The binder covers a largely helical surface of a VapC family toxin from a Xanthobacter type II toxin-antitoxin system, where hydrophobic side chains lie among polar and acidic ones. The binder is a nanobody, and both chains are numbered sequentially as shown.

Target: MIAYVTGTAIAEILADGPEALDLTTAIEAAKKVFTSSAAIYQAATILMDRHGLDAKMAMHGAESFARLAGIKVLPTTDQVYFDALTAREQQRRPGSNEPPDENALLDMAMCQQFRFPPRLLTAEGSASVR

Starting nanobody: EVQLQASGGGLVQPGGSLRLSCAASGIIVLFYSMSWYRQAPGKQREVVATIRSLGGPEYQDSVEGRFTISRDMAKNTVYLQMNSLKPEDTAVYFCNAGTGTLRGLDYWGQGTQVTVSS

The predicted pose of the binder on its target:
């Protein structure tokens, strides 16, 4: 079974948040684990916004964790951005001022690059900072 | 390659103080649960203090109030300040870095001897 780890999951694990144990258990159970450069960027922004880290420390933390955990970081290609934009257009709701969840769109587009859909490992941790 | 270099041990009289240092390379100490363990002659290794990933300290009951674990991000180093030392604190002290949850992300330094003797 192949897994894809989102930026929210990486940040949750690094912060030892309430979902960290379930996420690391799922990573260990997977045969191959992937993430993306966009997810690394997202994890870094969460670490900066929620934990007060500067950009260098946040980026290095997310990158070094992926490397040490054996998570392969895939490039976020032009095709991924195009697929995310296409999905963004299709999800537009008339009359809504709610901004789209850009990171969820990118995560979905990354998962679409696989021949078979990976298990999506993600976290809600942003609302549960304790 | 991950390396943890423990230092700062020595011989001290009861009531004295020592500061142990654990300098890390290959990891960033902020993102690991950094712990000090100790092993006295004839006893099993036991955790003494932990500073959690992005978090605060936890202590064994017998050292709480006497020992302080901290980190220095500029030097990527974890310290154990040991005050009011007692003969029962005599042990080899080891630094550990772990995630607490992922196998294979658990690193150990060499030991440093602490001897408390009158």
């Amino acid at each position: 079974m192949i897994a894809y780890v989102t930026g929210t999951a990486i940040a949750e694990i690094l912060a030892d948040g309430p979902e960290a144990l379930d996420l690391t258990t799922a990573i260990e159970a997977a045969k191959k684990v992937f993430t993306s450069s966009a997810a690394i960027y997202q994890a870094a922004t969460i670490l900066m916004d929620r934990h007060g880290l500067d950009a260098k420390m946040a980026m290095h933390g997310a990158e070094s964790f992926a490397r040490l955990a054996g998570i392969k970081v895939l490039p976020t290609t032009d095709q991924v951005y195009f697929d995310a934009l296409t999905a963004r257009e299709q999800q537009r709701r008339p009359g809504s001022n709610e901004p789209p969840d850009e990171n969820a769109l990118l995560d979905m587009a990354m998962c679409q690059q696989f021949r078979f859909p990976p298990r999506l490992l993600t976290a809600e941790g942003s609302a549960s900072v304790r | 390659e991950v390396q943890l270099q423990a230092s700062g041990g020595g011989l001290v009289q009861p009531g004295g103080s020592l500061r142990l240092s654990c300098a890390a390379s290959g990891i960033i100490v902020l993102f690991y649960s950094m712990s000090w363990y100790r092993q006295a002659p004839g006893k099993q290794r036991e955790v003494v203090a932990t500073i959690r990933s992005l978090g605060g300290p936890e202590y064994q009951d017998s050292v709480e109030g006497r020992f302080t674990i901290s980190r220095d991000m500029a030097k990527n180093t974890v310290y154990l300040q040991m005050n009011s030392l007692k003969p029962e604190d005599t042990a080899v002290y080891f630094c550990n870095a772990g995630t607490g949850t992922l196998r294979g992300l658990d690193y150990w330094g060499q030991g440093t001897q602490v001897t408390v003797s009158s």

All structures and effects here are computed, not measured: each outcome reflects how a model rates the predicted interface. Mutations are always in the nanobody.

## Step 1

Problem: What does Thr101Gly, in CDR3, do to the starting design?

Solution: It is predicted to be advantageous and becomes the running best. The start has no reliable placement on the target, whereas Gly101 now grazes the target's Leu21, Thr24 and Glu28. Losing the side chain may let the loop settle against this helix.

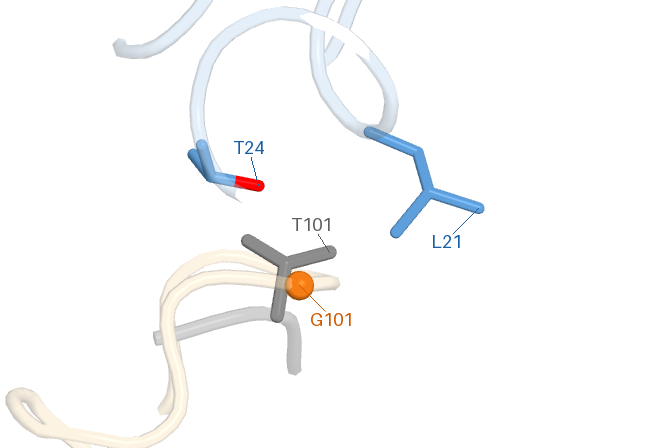
Thr101Gly near the target's Leu21 and Thr24, with the old side chain gray, the new one orange and target residues blue. Throughout, dashed lines are the polar contacts of just the one model drawn; the text goes by what most predictions agree on, which may be fewer bonds.

## Step 2

Problem: How does Phe31Ile + Leu102Met, in CDR1 and CDR3, compare with the running best?

Solution: It is expected to be a much weaker binder and is dropped. Phe31 had nestled among the target's Leu14, Leu47, Leu53, Met57 and Gly61, and Leu102 against its Thr24, Ile27, Glu28 and Phe65. The variant cannot be placed reliably, suggesting that shape matters as well as hydrophobicity at one or both sites.

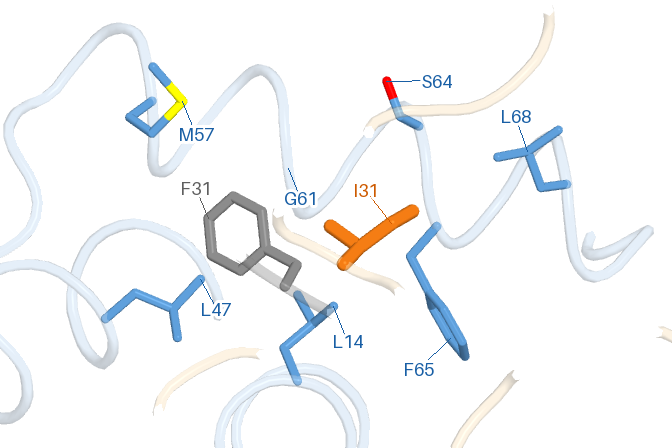
Phe31Ile among target residues including Leu14, Leu47, Met57 and Gly61.

## Step 3

Problem: What follows from Ile28Lys + Leu102Gln, in the same two loops?

Solution: The pair is predicted to be very damaging and is discarded. Ile28 had rested against the target's Met57 and His60, and Leu102 against its Ile27 and Phe65. No dependable binding mode remains, perhaps because polar glutamine suits that greasy site poorly, though the lysine may contribute.

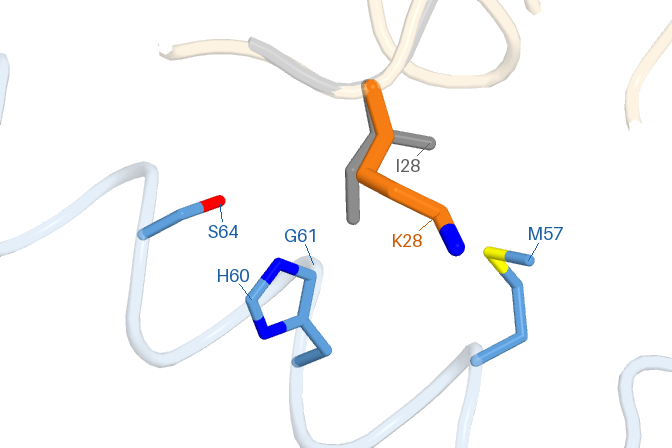
Ile28Lys, laid onto the earlier design's pose, near the target's Met57 and His60.

## Step 4

Problem: What happens with Phe31Leu + Tyr32Lys, neighbors in CDR1?

Solution: They are expected to hurt badly, so the running best stands. The model no longer settles on an arrangement. Leucine may underfill the hydrophobic site of Phe31, while lysine puts a charge where Tyr32 brushed the target's Leu68.

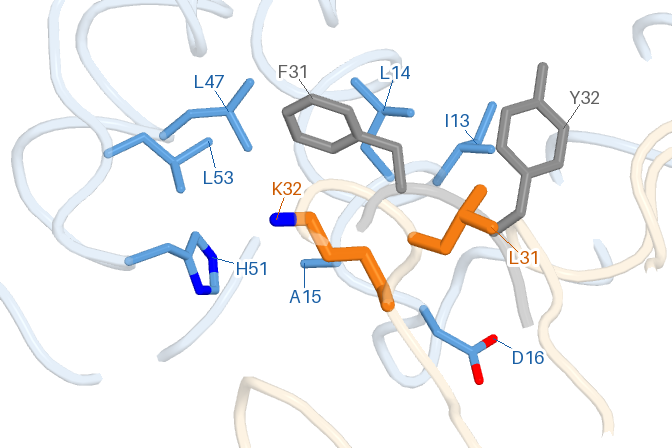
Phe31Leu + Tyr32Lys, with target residues including Leu14, Leu47 and Leu53.

## Step 5

Problem: How does Arg52His + Leu105Val, in CDR2 and CDR3, fare?

Solution: It is predicted to destabilize the complex greatly and is rejected. Arg52 had formed a salt bridge with the target's Asp16, and Leu105 had covered its Phe65, Leu68 and Ala69. The variant's placement is uncertain; either shorter side chain might fail to reach its partners.

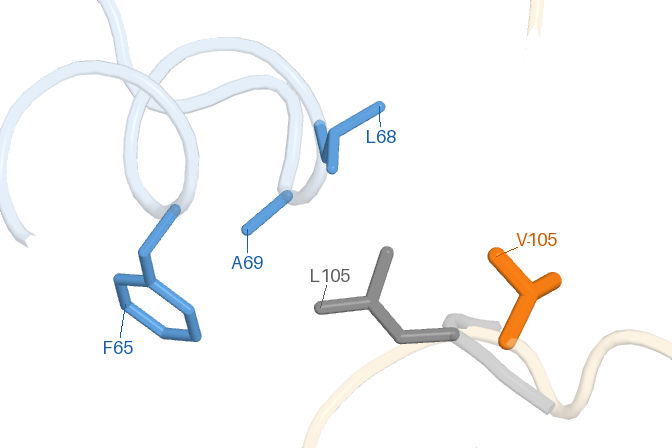
Leu105Val, laid onto the earlier design's pose, beside the target's Phe65, Leu68 and Ala69.

## Step 6

Problem: What is the effect of Ser33Asn + Thr99Ile, in CDR1 and CDR3?

Solution: This variant is expected to be a much stronger binder and becomes the running best. Ser33 only skimmed the target's Asp16, but the longer Asn33 hydrogen-bonds to it. Thr99 lightly met the target's Thr24, whereas nonpolar Ile99 lies against its Phe65. Together these plausibly outweigh a lost hydrogen bond from the Arg103 backbone to the target's Glu28.

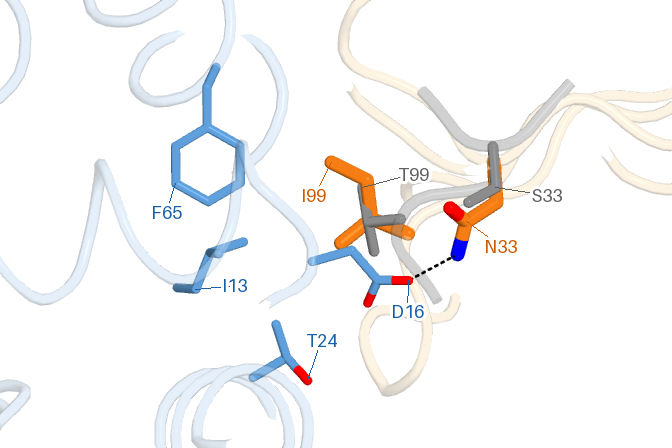
Ser33Asn + Thr99Ile with the target's Ile13, Asp16, Thr24 and Phe65.

## Step 7

Problem: What comes of Arg52Phe + Arg103Tyr, in CDR2 and CDR3?

Solution: The pair is predicted to be very harmful and is not kept. Arg52 had held the target's Asp16 by a salt bridge and a hydrogen bond to its backbone; phenylalanine can make neither and hardly reaches it. Tyr103 still leans on the target's Glu28, so position 52 is the likelier cause.

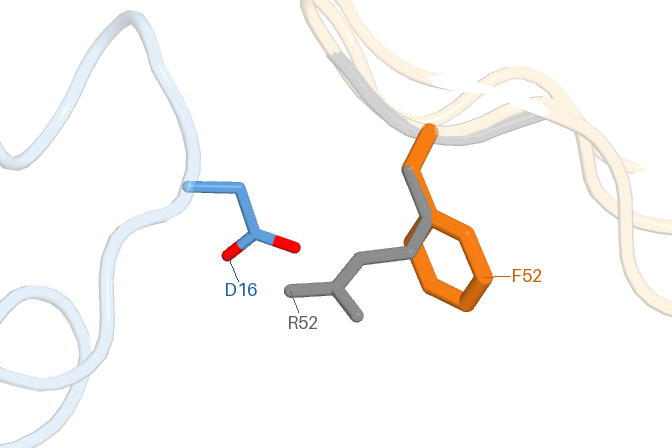
Arg52Phe beside the target's Asp16.

## Step 8

Problem: And Arg52Asn + Arg103Tyr?

Solution: This is also expected to hurt severely and is set aside, with no trustworthy placement. Asparagine is polar but short and neutral, so it cannot restore the salt bridge to the target's Asp16. Tyr103 appears in both steps, however, and cannot be cleared.

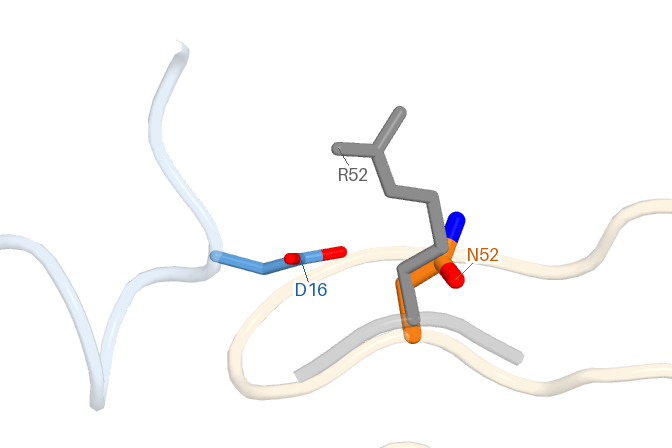
Arg52Asn near the target's Asp16.

## Step 9

Problem: How does CDR3 respond to Gly101Ser + Arg103Pro?

Solution: The predicted effect is damaging, and the running best is unchanged. Ser101 adds hydrogen bonds to the target's Thr24 and Thr25, Pro103 keeps contact with its Glu28, and Ile99 gains its Ile13. However, the Gly100 backbone loses its hydrogen bond to the target's Thr24. The contacts do not readily explain the decline; a stiffer loop might.

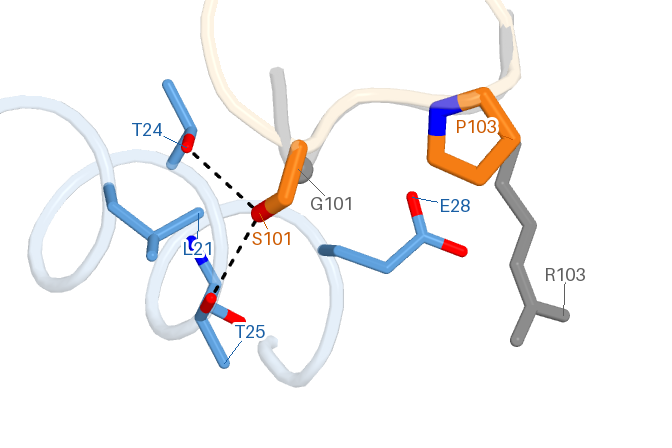
Gly101Ser + Arg103Pro with the target's Leu21, Thr24, Thr25 and Glu28.

## Step 10

Problem: What does Tyr32Ser + Arg103Ile, in CDR1 and CDR3, do?

Solution: A weaker binder is expected, so it is dropped. Ser32 loses the light contact with the target's Leu68, while Ile103 stays against its Glu28 and adds a backbone hydrogen bond there. Elsewhere, Ile28, Leu102 and Leu105 lose contact with the target's Met57, Ile27 and Phe65, respectively, suggesting a looser fit.

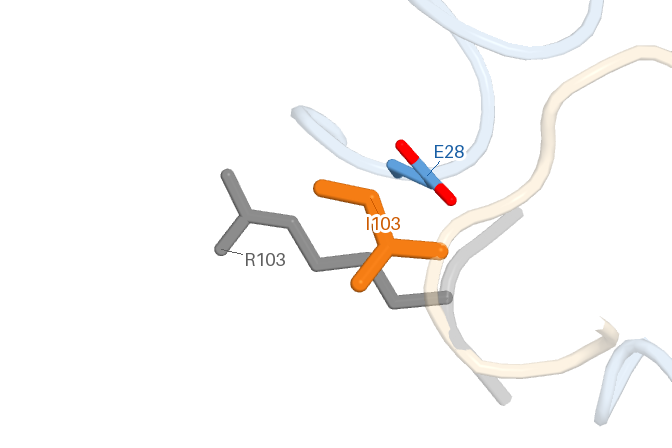
Arg103Ile beside the target's Glu28.

## Step 11

Problem: What results from Leu54Ile + Leu105Pro, in CDR2 and CDR3?

Solution: The pair is predicted to destabilize the complex sharply and is discarded. Leu54 had fitted against the target's Ala15, His51 and Leu53, and Leu105 against its Phe65, Leu68 and Ala69. The variant finds no convincing position, possibly because isoleucine branches differently or proline constrains the loop.

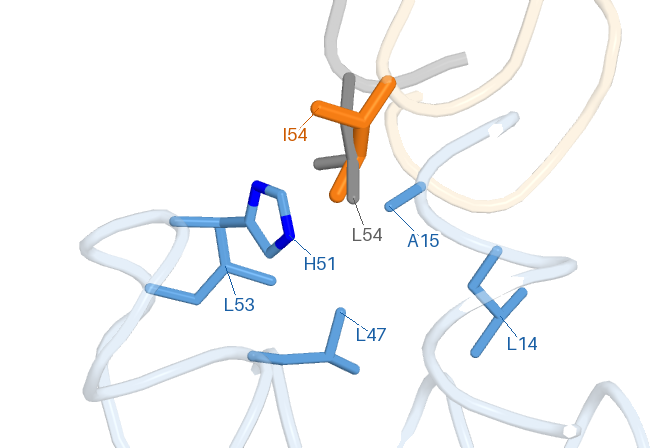
Leu54Ile near target residues including Ala15, His51 and Leu53.

## Step 12

Problem: How does Tyr32Phe + Gly104Asn, in CDR1 and CDR3, compare?

Solution: It is predicted to be helpful and takes over as the running best. Without the hydroxyl, the ring at 32 sits firmly against the target's Leu68, although Ile28 loses contact with its Met57. Position 104 has no lasting contact before or after, so the ring is the more visible explanation, but it is not tested alone.

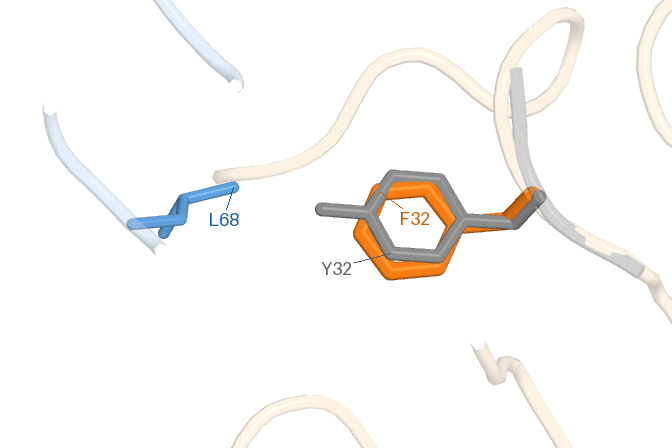
Tyr32Phe beside the target's Leu68.

## Step 13

Problem: What happens with Phe31Trp + Tyr107Leu, in CDR1 and CDR3?

Solution: The predicted effect is strongly harmful, and neither mutation is kept. Trp31 meets the same target residues as Phe31, Ile28 and Leu30 gain contact with the target's Met57, and Leu107 loses only a faint contact with its Leu68. These changes hardly explain so large a drop, though tryptophan may crowd the site.

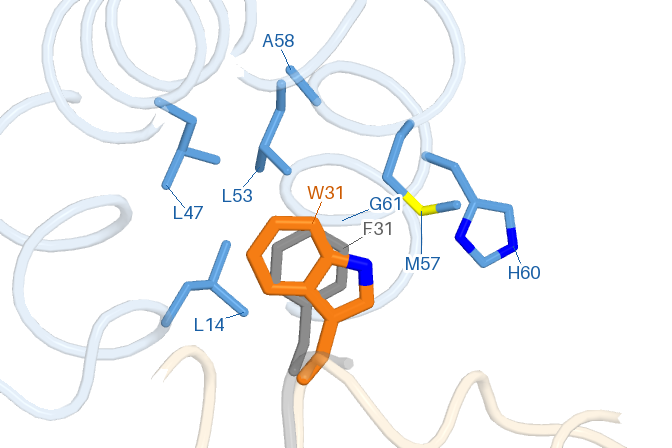
Phe31Trp among target residues including Leu14, Leu47, Leu53, Met57 and Gly61.

## Step 14

Problem: What is the effect of Ile28Asp + Gly100Leu, in CDR1 and CDR3?

Solution: The pair is predicted to be tolerated, with about no change, so the running best stays. Asp28 trades nonpolar contact with the target's His60 for a hydrogen bond. Leu100 keeps the backbone hydrogen bond to the target's Thr24 and reaches its Leu21. The effects may be small or may cancel.

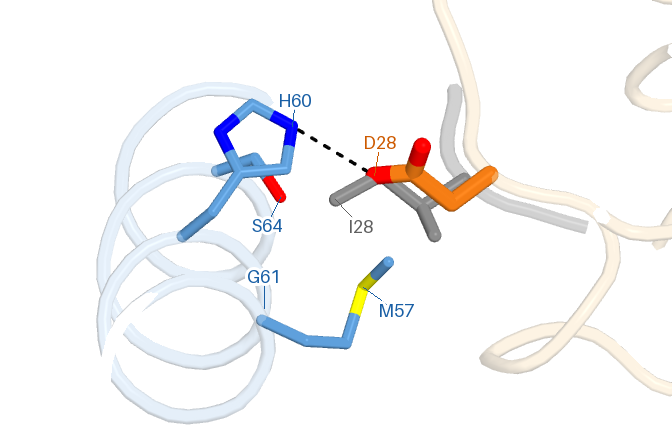
Ile28Asp near the target's Met57 and His60.

## Step 15

Problem: What about Gly98Lys + Gly100Leu, both in CDR3?

Solution: These are expected to help, and both enter the running best. Position 98 still has no lasting target contact, and position 100 simply keeps its backbone hydrogen bond to the target's Thr24. The contacts leave the gain unexplained; replacing flexible glycines might steady the loop.

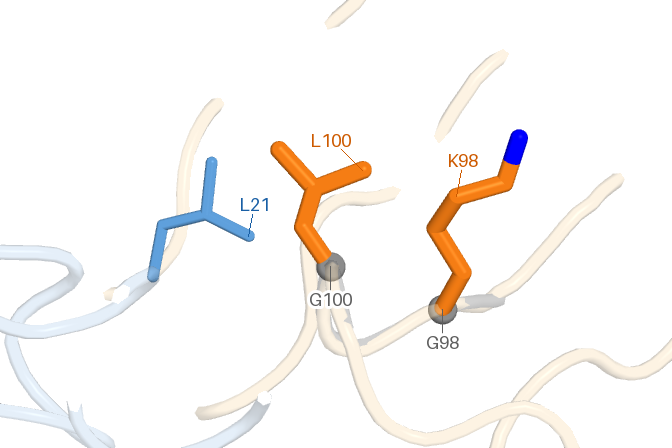
Gly98Lys + Gly100Leu, with the target's Leu21.

## Step 16

Problem: How does Leu30Pro + Ile99Leu, in CDR1 and CDR3, fare?

Solution: It is predicted to be harmful and is rejected. Leu30 had lain against the target's Leu53, whereas Pro30 only grazes its Met57. Leu99 still meets the target's Phe65, but Leu105 no longer does. Thinner hydrophobic coverage probably accounts for the loss.

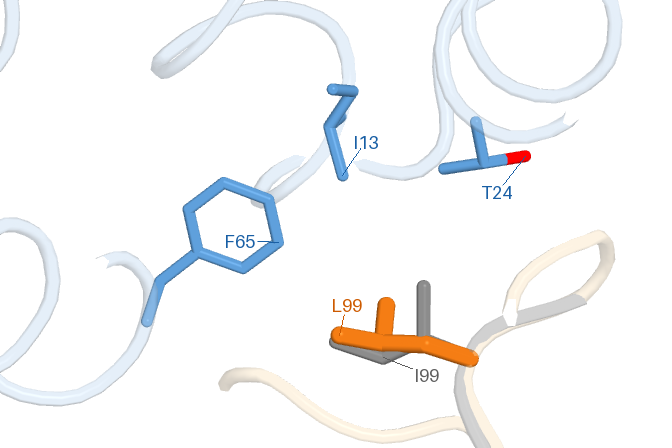
Ile99Leu near the target's Ile13, Thr24 and Phe65.

## The resulting design

The overall best comes from step 15 and carries Tyr32Phe + Ser33Asn + Gly98Lys + Thr99Ile + Gly100Leu + Thr101Gly + Gly104Asn. It has a confidently modelled interface and is expected to be a much stronger binder than the start.

Final nanobody: EVQLQASGGGLVQPGGSLRLSCAASGIIVLFFNMSWYRQAPGKQREVVATIRSLGGPEYQDSVEGRFTISRDMAKNTVYLQMNSLKPEDTAVYFCNAKILGLRNLDYWGQGTQVTVSS

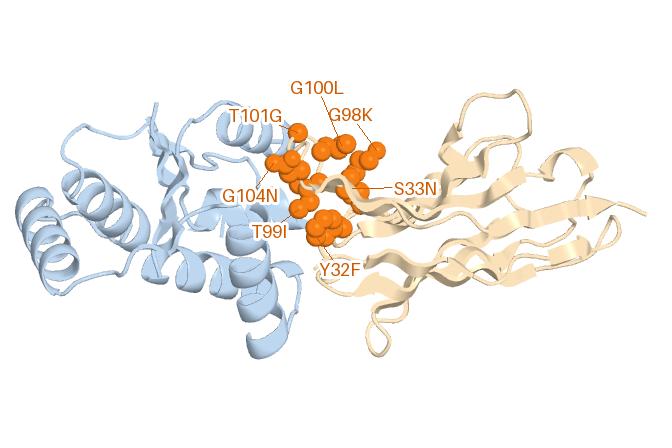
The whole final complex, with the target pale blue, the binder pale orange and side chains that differ from the start as orange spheres.

## What this target wants

The predictions favor hydrophobic coverage of two patches. Around the target's Leu14, Leu53 and Met57, they favor the binder's Phe31, flanked by Leu30 and Leu54. Around the target's Phe65 and Leu68, they favor Phe32, Ile99, Leu102 and Leu105.

The target's acidic residues suit polar partners: Arg52 and Asn33 for its Asp16, and Arg103 for its Glu28, a salt bridge in the final model. Glycine is favored at binder position 101, beside a backbone hydrogen bond from position 100 to the target's Thr24.

The predictions discourage replacing Arg52, resizing Phe31, swapping Leu102 or Leu105, and putting proline at 30, 103 or 105. These warnings all rest on paired mutations, so individual blame remains an inference.